The target was a hemerythrin-like domain-containing protein from Bacteroidota, possibly one domain of a longer chain. Its site was a helical surface mixing charged and hydrophobic side chains, and the binder was a nanobody. All structures and binding outcomes were computed with a model rather than measured.

Target sequence: MAKKLINWTERYSVFYDEIDKQHKKLIDMINELYDSFSNGKANEVLEEILLRMIKYTDYHFKTEEKYFAKYSFSDEKAHIKEHEEFVLEVSKFYDDFKKKNLNLSYEVMNFLRTWLLKHILGSDKKYTNEFKLKNIKEL

Starting nanobody, numbered sequentially rather than by an antibody scheme: QVQLQESGGGLVQAGGSLRLSCAASGSYEKIFTVGWYRQAPGKQREFVAISHPAMNIRAGSVKGRFTISRDNAKNTVYLQMNSLEPEDTAVYYCNVGDGMVEYWGQGTQVTVSA

Computed backbone of the complex, before any changes:
């Protein structure tokens, strides 16, 4: 039975199906990393999952940032800054993973869970609520 | 579909430099992250570098020697390889993907002589 760090609930929905699908995929990748680490998978497996997650995070952030520009999200710069800071922090954890692999993998998973859920429930809902007020029905 | 064409490989003496290019065509605008991987004879393919808009991530063995950059006007990504060592000898692959769907080039040979 696969171990999950995050279970999706509807309270994480930000209204728009495209964004919810991408959030669910990020959650799946975090859960995959957690399950593989908890089962003692080799560092090559953990690295592969982390690199895939980094690529998908970039894709996801670019999807959101495209819509910020398209619909003139009022807090666009602050939101993009959050995205940039997350990517820098994941890069630091990747470097530490390659140098000190045991405690850093657990720390990475705790950071990823906390950051993602706080970002979805806070910053992401800020922009999707603004889009709802602008009567944007779908993305 | 994304089509990838690597170039710039070749033979170089240890300590030398090479610049690899990866030209992309097709539905490129949905794919922002470009990576470089390499495969030496008898070894598994290994990660070299990823270009990300906020930062670049490189394998520890190439950190400080390899730099990845992008020219969006030419739809081309570059891997600048400095201070080359014989252990850098490999086929280098350009990769584009979102972590779910991945596209690969055919590879370009890099050979570093002692």
């Amino acid at each position: 039975m696969a171990k999950k760090l995050i279970n999706w609930t509807e309270r994480y929905s930000v209204f728009y199906d495209e964004i919810d699908k991408q959030h669910k995929k990020l959650i799946d990748m975090i859960n995959e990393l957690y399950d593989s680490f908890s089962n003692g998978k080799a560092n090559e497996v953990l690295e592969e999952i982390l690199l895939r997650m980094i690529k998908y995070t970039d894709y996801h952030f670019k999807t959101e940032e495209k819509y910020f520009a398209k619909y003139s999200f009022s807090d666009e710069k602050a939101h993009i800054k959050e995205h940039e800071e997350f990517v820098l922090e994941v890069s630091k954890f990747y470097d530490d993973f390659k140098k000190k692999n045991l405690n850093l993998s657990y720390e990475v998973m705790n950071f990823l869970r906390t950051w993602l859920l706080k970002h979805i429930l806070g910053s992401d809902k800020k922009y999707t609520n603004e889009f709802k007020l602008k009567n944007i029905k779908e993305l | 579909q994304v089509q990838l064409q690597e170039s710039g490989g070749g033979l170089v003496q240890a300590g030398g430099s090479l610049r690899l290019s990866c030209a992309a065509s097709g539905s490129y605008e949905k794919i922002f992250t470009v990576g470089w991987y390499r495969q030496a004879p008898g070894k598994q393919r290994e990660f070299v570098a990823i270009s990300h808009p906020a930062m670049n991530i490189r394998a520890g063995s190439v950190k400080g020697r390899f730099t990845i950059s992008r020219d969006n006007a030419k739809n081309t990504v570059y891997l600048q390889m400095n201070s080359l060592e014989p252990e850098d000898t490999a086929v280098y692959y350009c990769n584009v993907g979102d972590g779910m769907v991945e596209y690969w080039g055919q590879g370009t040979q890099v050979t570093v002589s002692a």

Round 1 introduced A54H/I57L in CDR2, where A54 had rested against target E84 and I57 against target I54, S91 and Y94. Predicted affinity was higher, and the variant became the parent sequence. Leucine kept the same neighbors, while histidine added a hydrogen bond to target E84, a plausible but unisolated source of the gain.

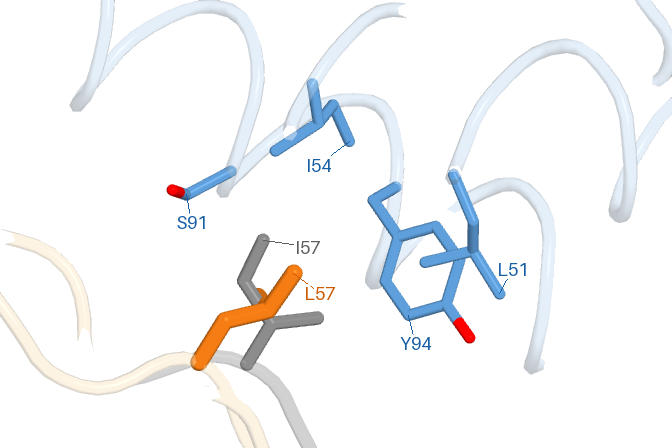
I57L beside target L51, I54, S91 and Y94, with the old side chain gray, the new one orange and target residues blue. Throughout, dashed lines are the polar contacts of just the one model drawn; the discussion ignores those that don't recur across predictions.

Round 2 tested F32A/H54R. F32, in CDR1, had touched target Y59, and H54 had bonded to target E84. Predicted affinity was essentially unchanged, so the parent stayed. Arginine formed salt bridges with target D58 and E65, but A32 shifted to target K62 and binder I31 lost its contacts, perhaps offsetting them.

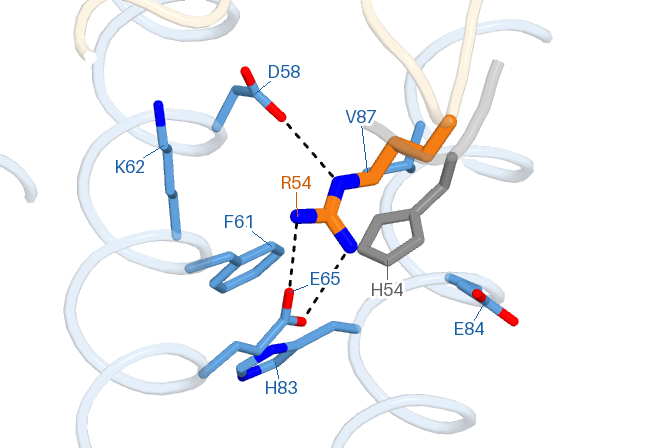
H54R among target D58, K62, E65, E84 and V87.

Round 3 made the single substitution H52L, replacing a CDR2 histidine that touched target V87 and hydrogen-bonded to target D58. The predicted gain made this the new parent. Leucine lay against target I54 and D58. Nonpolar packing apparently suited this spot well enough to outweigh losing both the histidine's bond and one from binder Y37 to target K55.

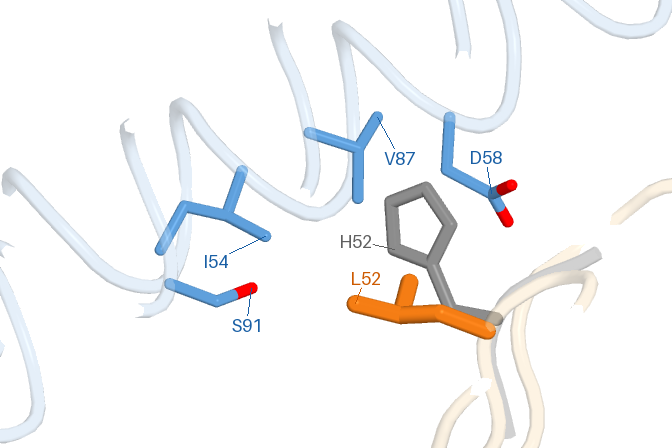
H52L near target I54, D58, V87 and S91.

In round 4, I31D/M100D replaced a CDR1 isoleucine touching target Y59, K62 and T63 and a CDR3 methionine touching target K25, M29 and Y56. The predicted loss was large, and the variant was dropped. The model could not place it reliably. Short, charged aspartates may have been costly to bury where hydrophobic side chains had been.

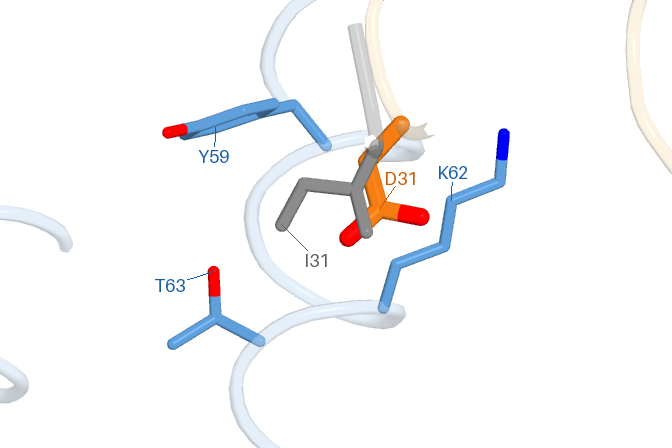
I31D with target Y59, K62 and T63.

Round 5 combined E29I/F32L/P53K. The CDR1 residues E29 and F32 had contacted target Y59, and P53 in CDR2 had contacted target K62. Predicted affinity rose, and all three were carried forward. K53 formed a salt bridge with target E65 and a backbone hydrogen bond to target D58, while the L32 backbone bonded to target K62 and I29 made no lasting contact. Binder H54 switched its bond to target E65, and Y37 regained target K55. This richer polar network probably helped, though no substitution could be credited alone.

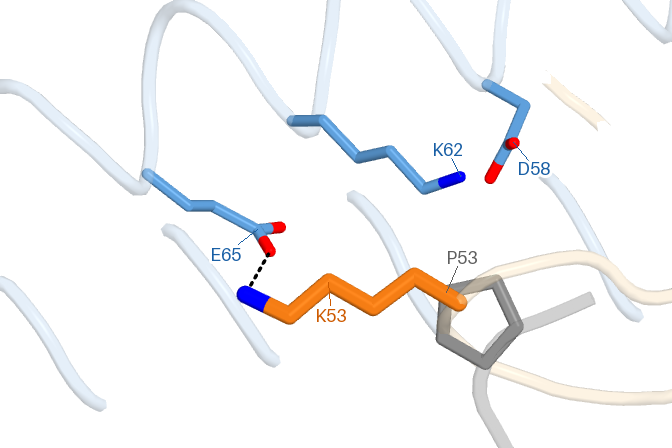
P53K with target D58, K62 and E65.

Round 6 altered CDR3 with D98N/G99Q/M100E. D98 had contacted target Y56 and Y59, with a backbone bond to the former; G99 had grazed target M29, R52 and K55; and M100 had met target K25, M29 and Y56. Predicted affinity was lower, and the parent was kept. Q99 reached target M29 and R52, but N98 retained only target Y59 and E100 only target Y56. Losing the backbone bond and the methionine's packing may have outweighed the new contacts.

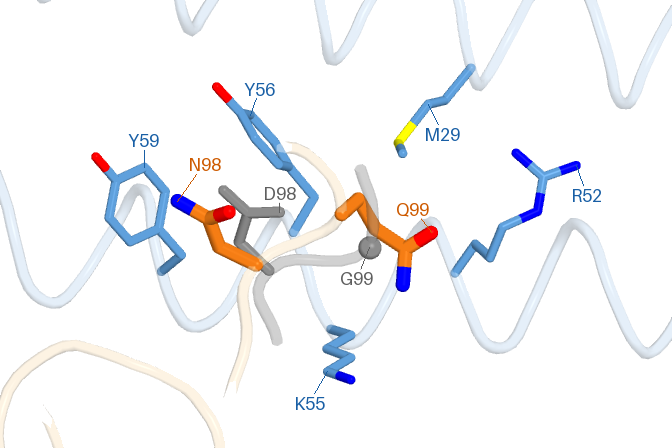
D98N/G99Q near target M29, R52, K55, Y56 and Y59.

Round 7 tried M100W/E102Y, exchanging that methionine and a CDR3 glutamate that formed a salt bridge with target K55. The pair was set aside after a predicted loss. Tryptophan kept the methionine's partners and added target D28, whereas tyrosine leaned on target R52. The added bulk apparently could not replace the ion pair.

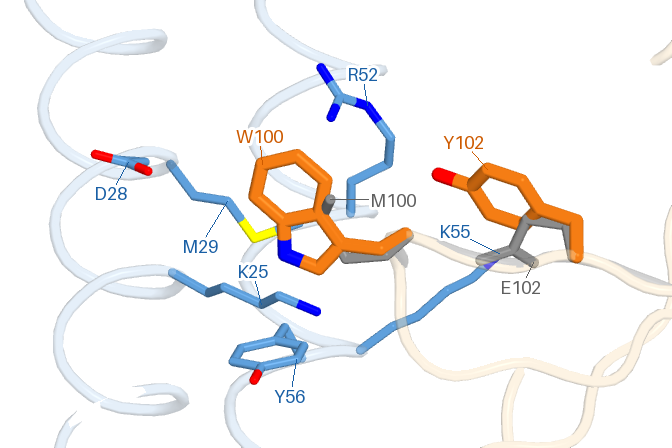
M100W/E102Y with target K25, D28, M29, R52, K55 and Y56.

Round 8 examined M55Q alone, at a CDR2 position lying against target V87, L88 and S91. Predicted affinity held about level, and methionine was retained. Glutamine only brushed those residues, suggesting that close packing there contributed little.

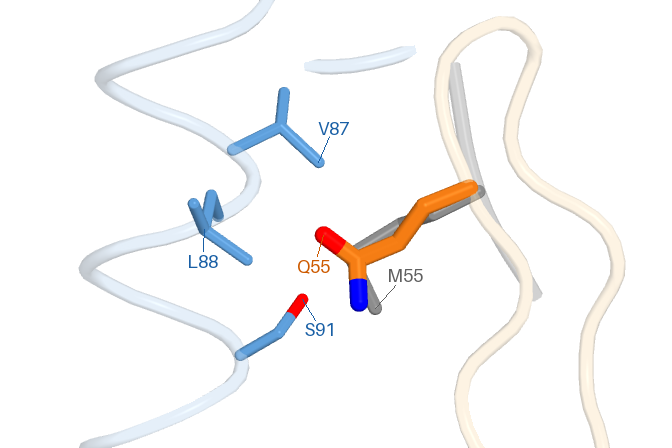
M55Q beside target V87, L88 and S91.

Round 9 brought I31V/T33A/G99S. I31 had touched target Y59, K62 and T63, T33 in CDR1 had hydrogen-bonded to target D58 and the backbone of target K55, and G99 had made only glancing contact. Predicted affinity fell sharply, leaving the parent in place. V31 and A33 merely skimmed target K62, and although S99 reached target Y56, binder D98 lost its backbone bond there. Removing the threonine hydroxyl may have loosened a central anchor.

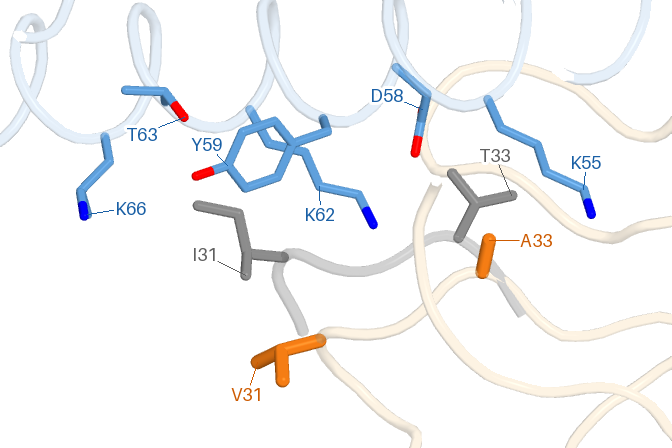
I31V/T33A near target K55, D58, Y59, K62 and T63.

Round 10 tested H54N/L57V/G99D. H54 had bonded to target E65 and touched target H83 and E84, L57 had met target S91 and Y94, and G99 had sat at the margin. A large predicted loss ruled the variant out. With no dependable bound structure, the cause was unclear; shorter CDR2 side chains and an acid replacing a flexible glycine were both candidates.

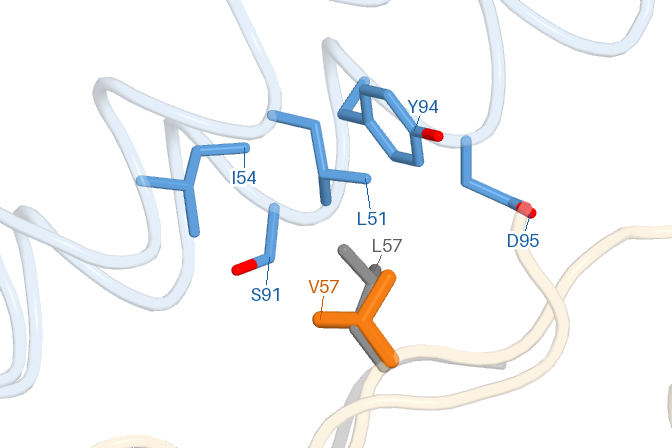
L57V with target L51, I54, S91, Y94 and D95.

Round 11 introduced L57I/R58Y/G97A. L57 had contacted target S91 and Y94, its neighbor R58 had grazed target D95, and G97 in CDR3 had lacked a steady partner. Predicted affinity was higher, and this became the parent. The restored isoleucine added contact with target I54, A97 settled against target K55, and Y58 remained peripheral. Closer packing near the center may explain the gain, which came despite binder I31 losing its contacts.

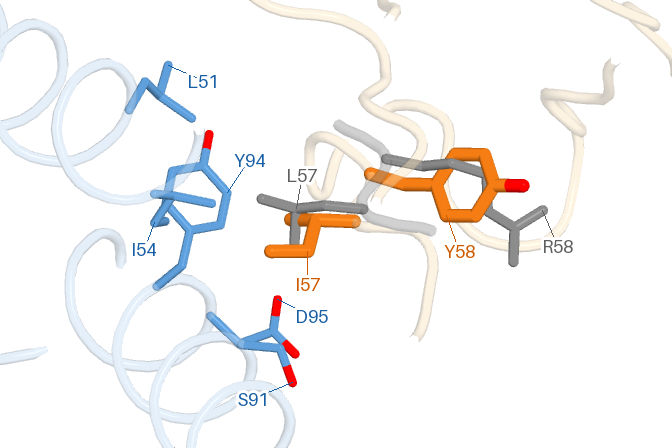
L57I/R58Y near target L51, I54, S91, Y94 and D95.

In round 12, L52A/N95G/G99D replaced the leucine against target I54 and D58, a CDR3 asparagine bonded to target K55, and a glycine now skimming target Y56 and Y59. Predicted affinity was far lower, and the variant was discarded. No trustworthy complex emerged. Two interface side chains had been cut back, but G99D, shared with round 10, could also have been responsible.

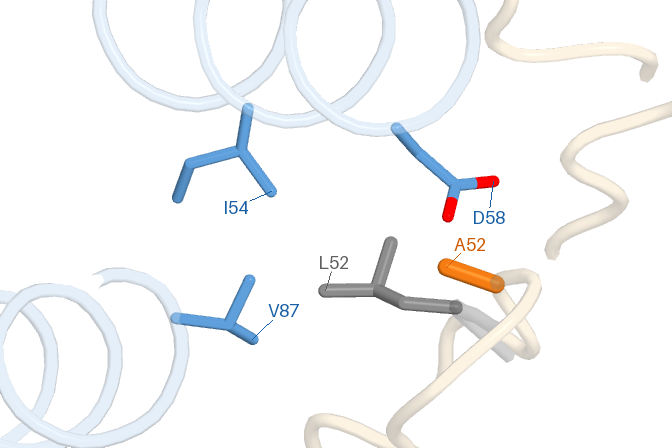
L52A, laid onto the parent's pose, with target I54, D58 and V87.

Round 13 paired L32Y/E102W. The L32 backbone had bonded to target K62, and E102 had formed its salt bridge with target K55. The predicted loss was severe, so neither was kept. Y32 preserved the backbone bond and W102 touched target R52 and K55, but the ion pair vanished, as did packing by binder T33 and A97. As in round 7, an aromatic ring seemed a poor replacement for the acid.

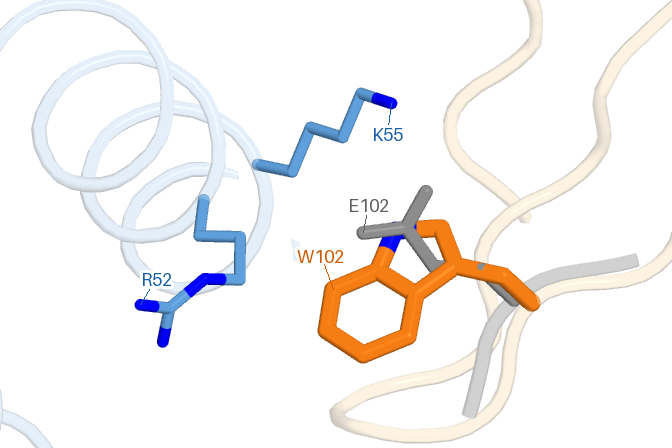
E102W beside target R52 and K55.

Round 14 tested L32K/K53N/M55V. L32 had bonded to target K62, K53 had paired with target E65, and M55 had covered target V87, L88 and S91. The parent stayed, as predicted affinity declined. The backbone bonds survived, but N53 offered target E65 only a neutral hydrogen bond, and V55 lost target S91. Given the tolerance of M55Q, the missing salt bridge, or a new lysine near target K62, seemed the likelier cause.

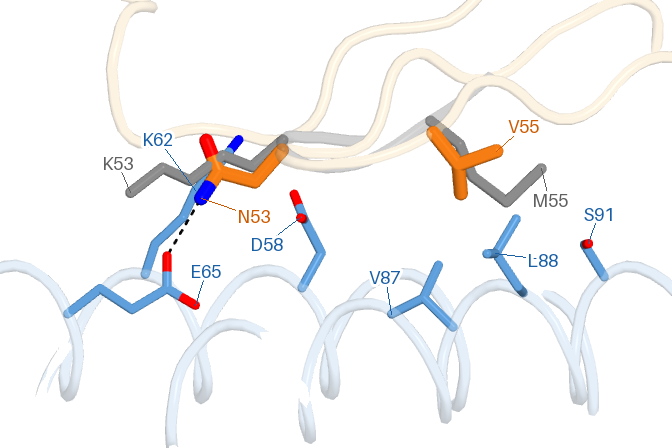
K53N/M55V with target D58, K62, E65, V87, L88 and S91.

Round 15 made K30R/T33N/L52I. K30 in CDR1 had brushed target K62, T33 had touched target K55 and bonded to target D58, and L52 had lain against target I54 and D58. This gave a large predicted loss and was rejected. The binding arrangement was too uncertain to interpret, though the two positions flanking target D58 may be sensitive to shape.

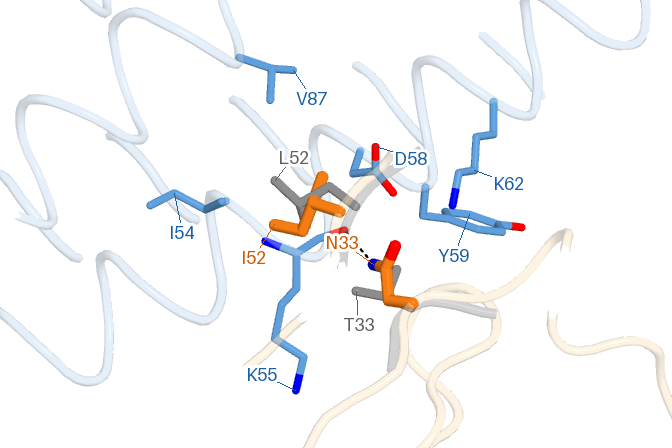
T33N/L52I near target I54, K55, D58 and V87.

Round 16 tested D98S, at a position by then only grazing target Y59. Predicted affinity scarcely moved, and the parent was retained. Serine made the same faint contact, suggesting that the charge mattered little here.

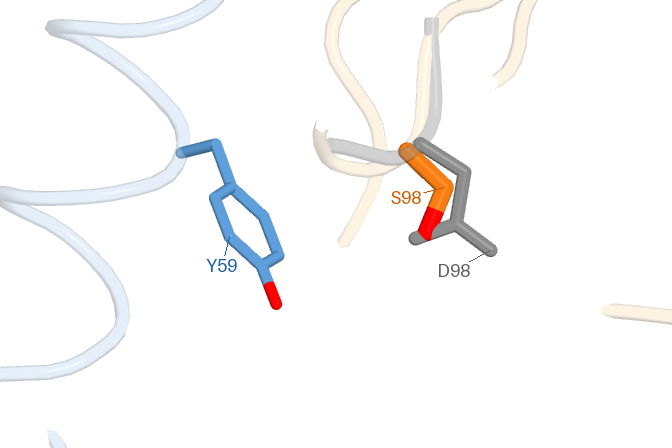
D98S beside target Y59.

The best design was the parent from round 11, with far higher predicted affinity than the start and a confidently modelled interface. It carried E29I/F32L/H52L/P53K/A54H/R58Y/G97A, with position 57 back at isoleucine.

Final nanobody: QVQLQESGGGLVQAGGSLRLSCAASGSYIKILTVGWYRQAPGKQREFVAISLKHMNIYAGSVKGRFTISRDNAKNTVYLQMNSLEPEDTAVYYCNVADGMVEYWGQGTQVTVSA

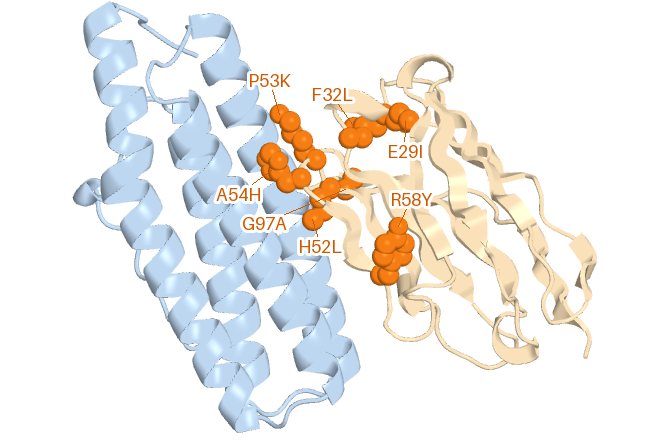
The final complex, with the target pale blue, the binder pale orange and side chains differing from the start as orange spheres.

The predictions favored a binder that surrounds target K55 with an acid at position 102, hydrogen-bonding partners at 37 and 95, and a small alanine at 97. Target D58 was best served by binder T33 and the backbone at 53, and target E65 by binder K53 and H54. Beside this polar center, they favored leucine at 52, the clearest single gain, and isoleucine or leucine at 57 toward target I54 and Y94. Framework F47 and K63, never varied, met target L51/Y94 and D95 respectively, while binder M100 covered target K25, M29 and Y56.

Binder positions 55 and 98 tolerated the polar replacements tested singly. The predictions disfavored aromatics at 102, acids at 100, and replacing T33, L52 or G99, although each of those warnings came from combined substitutions.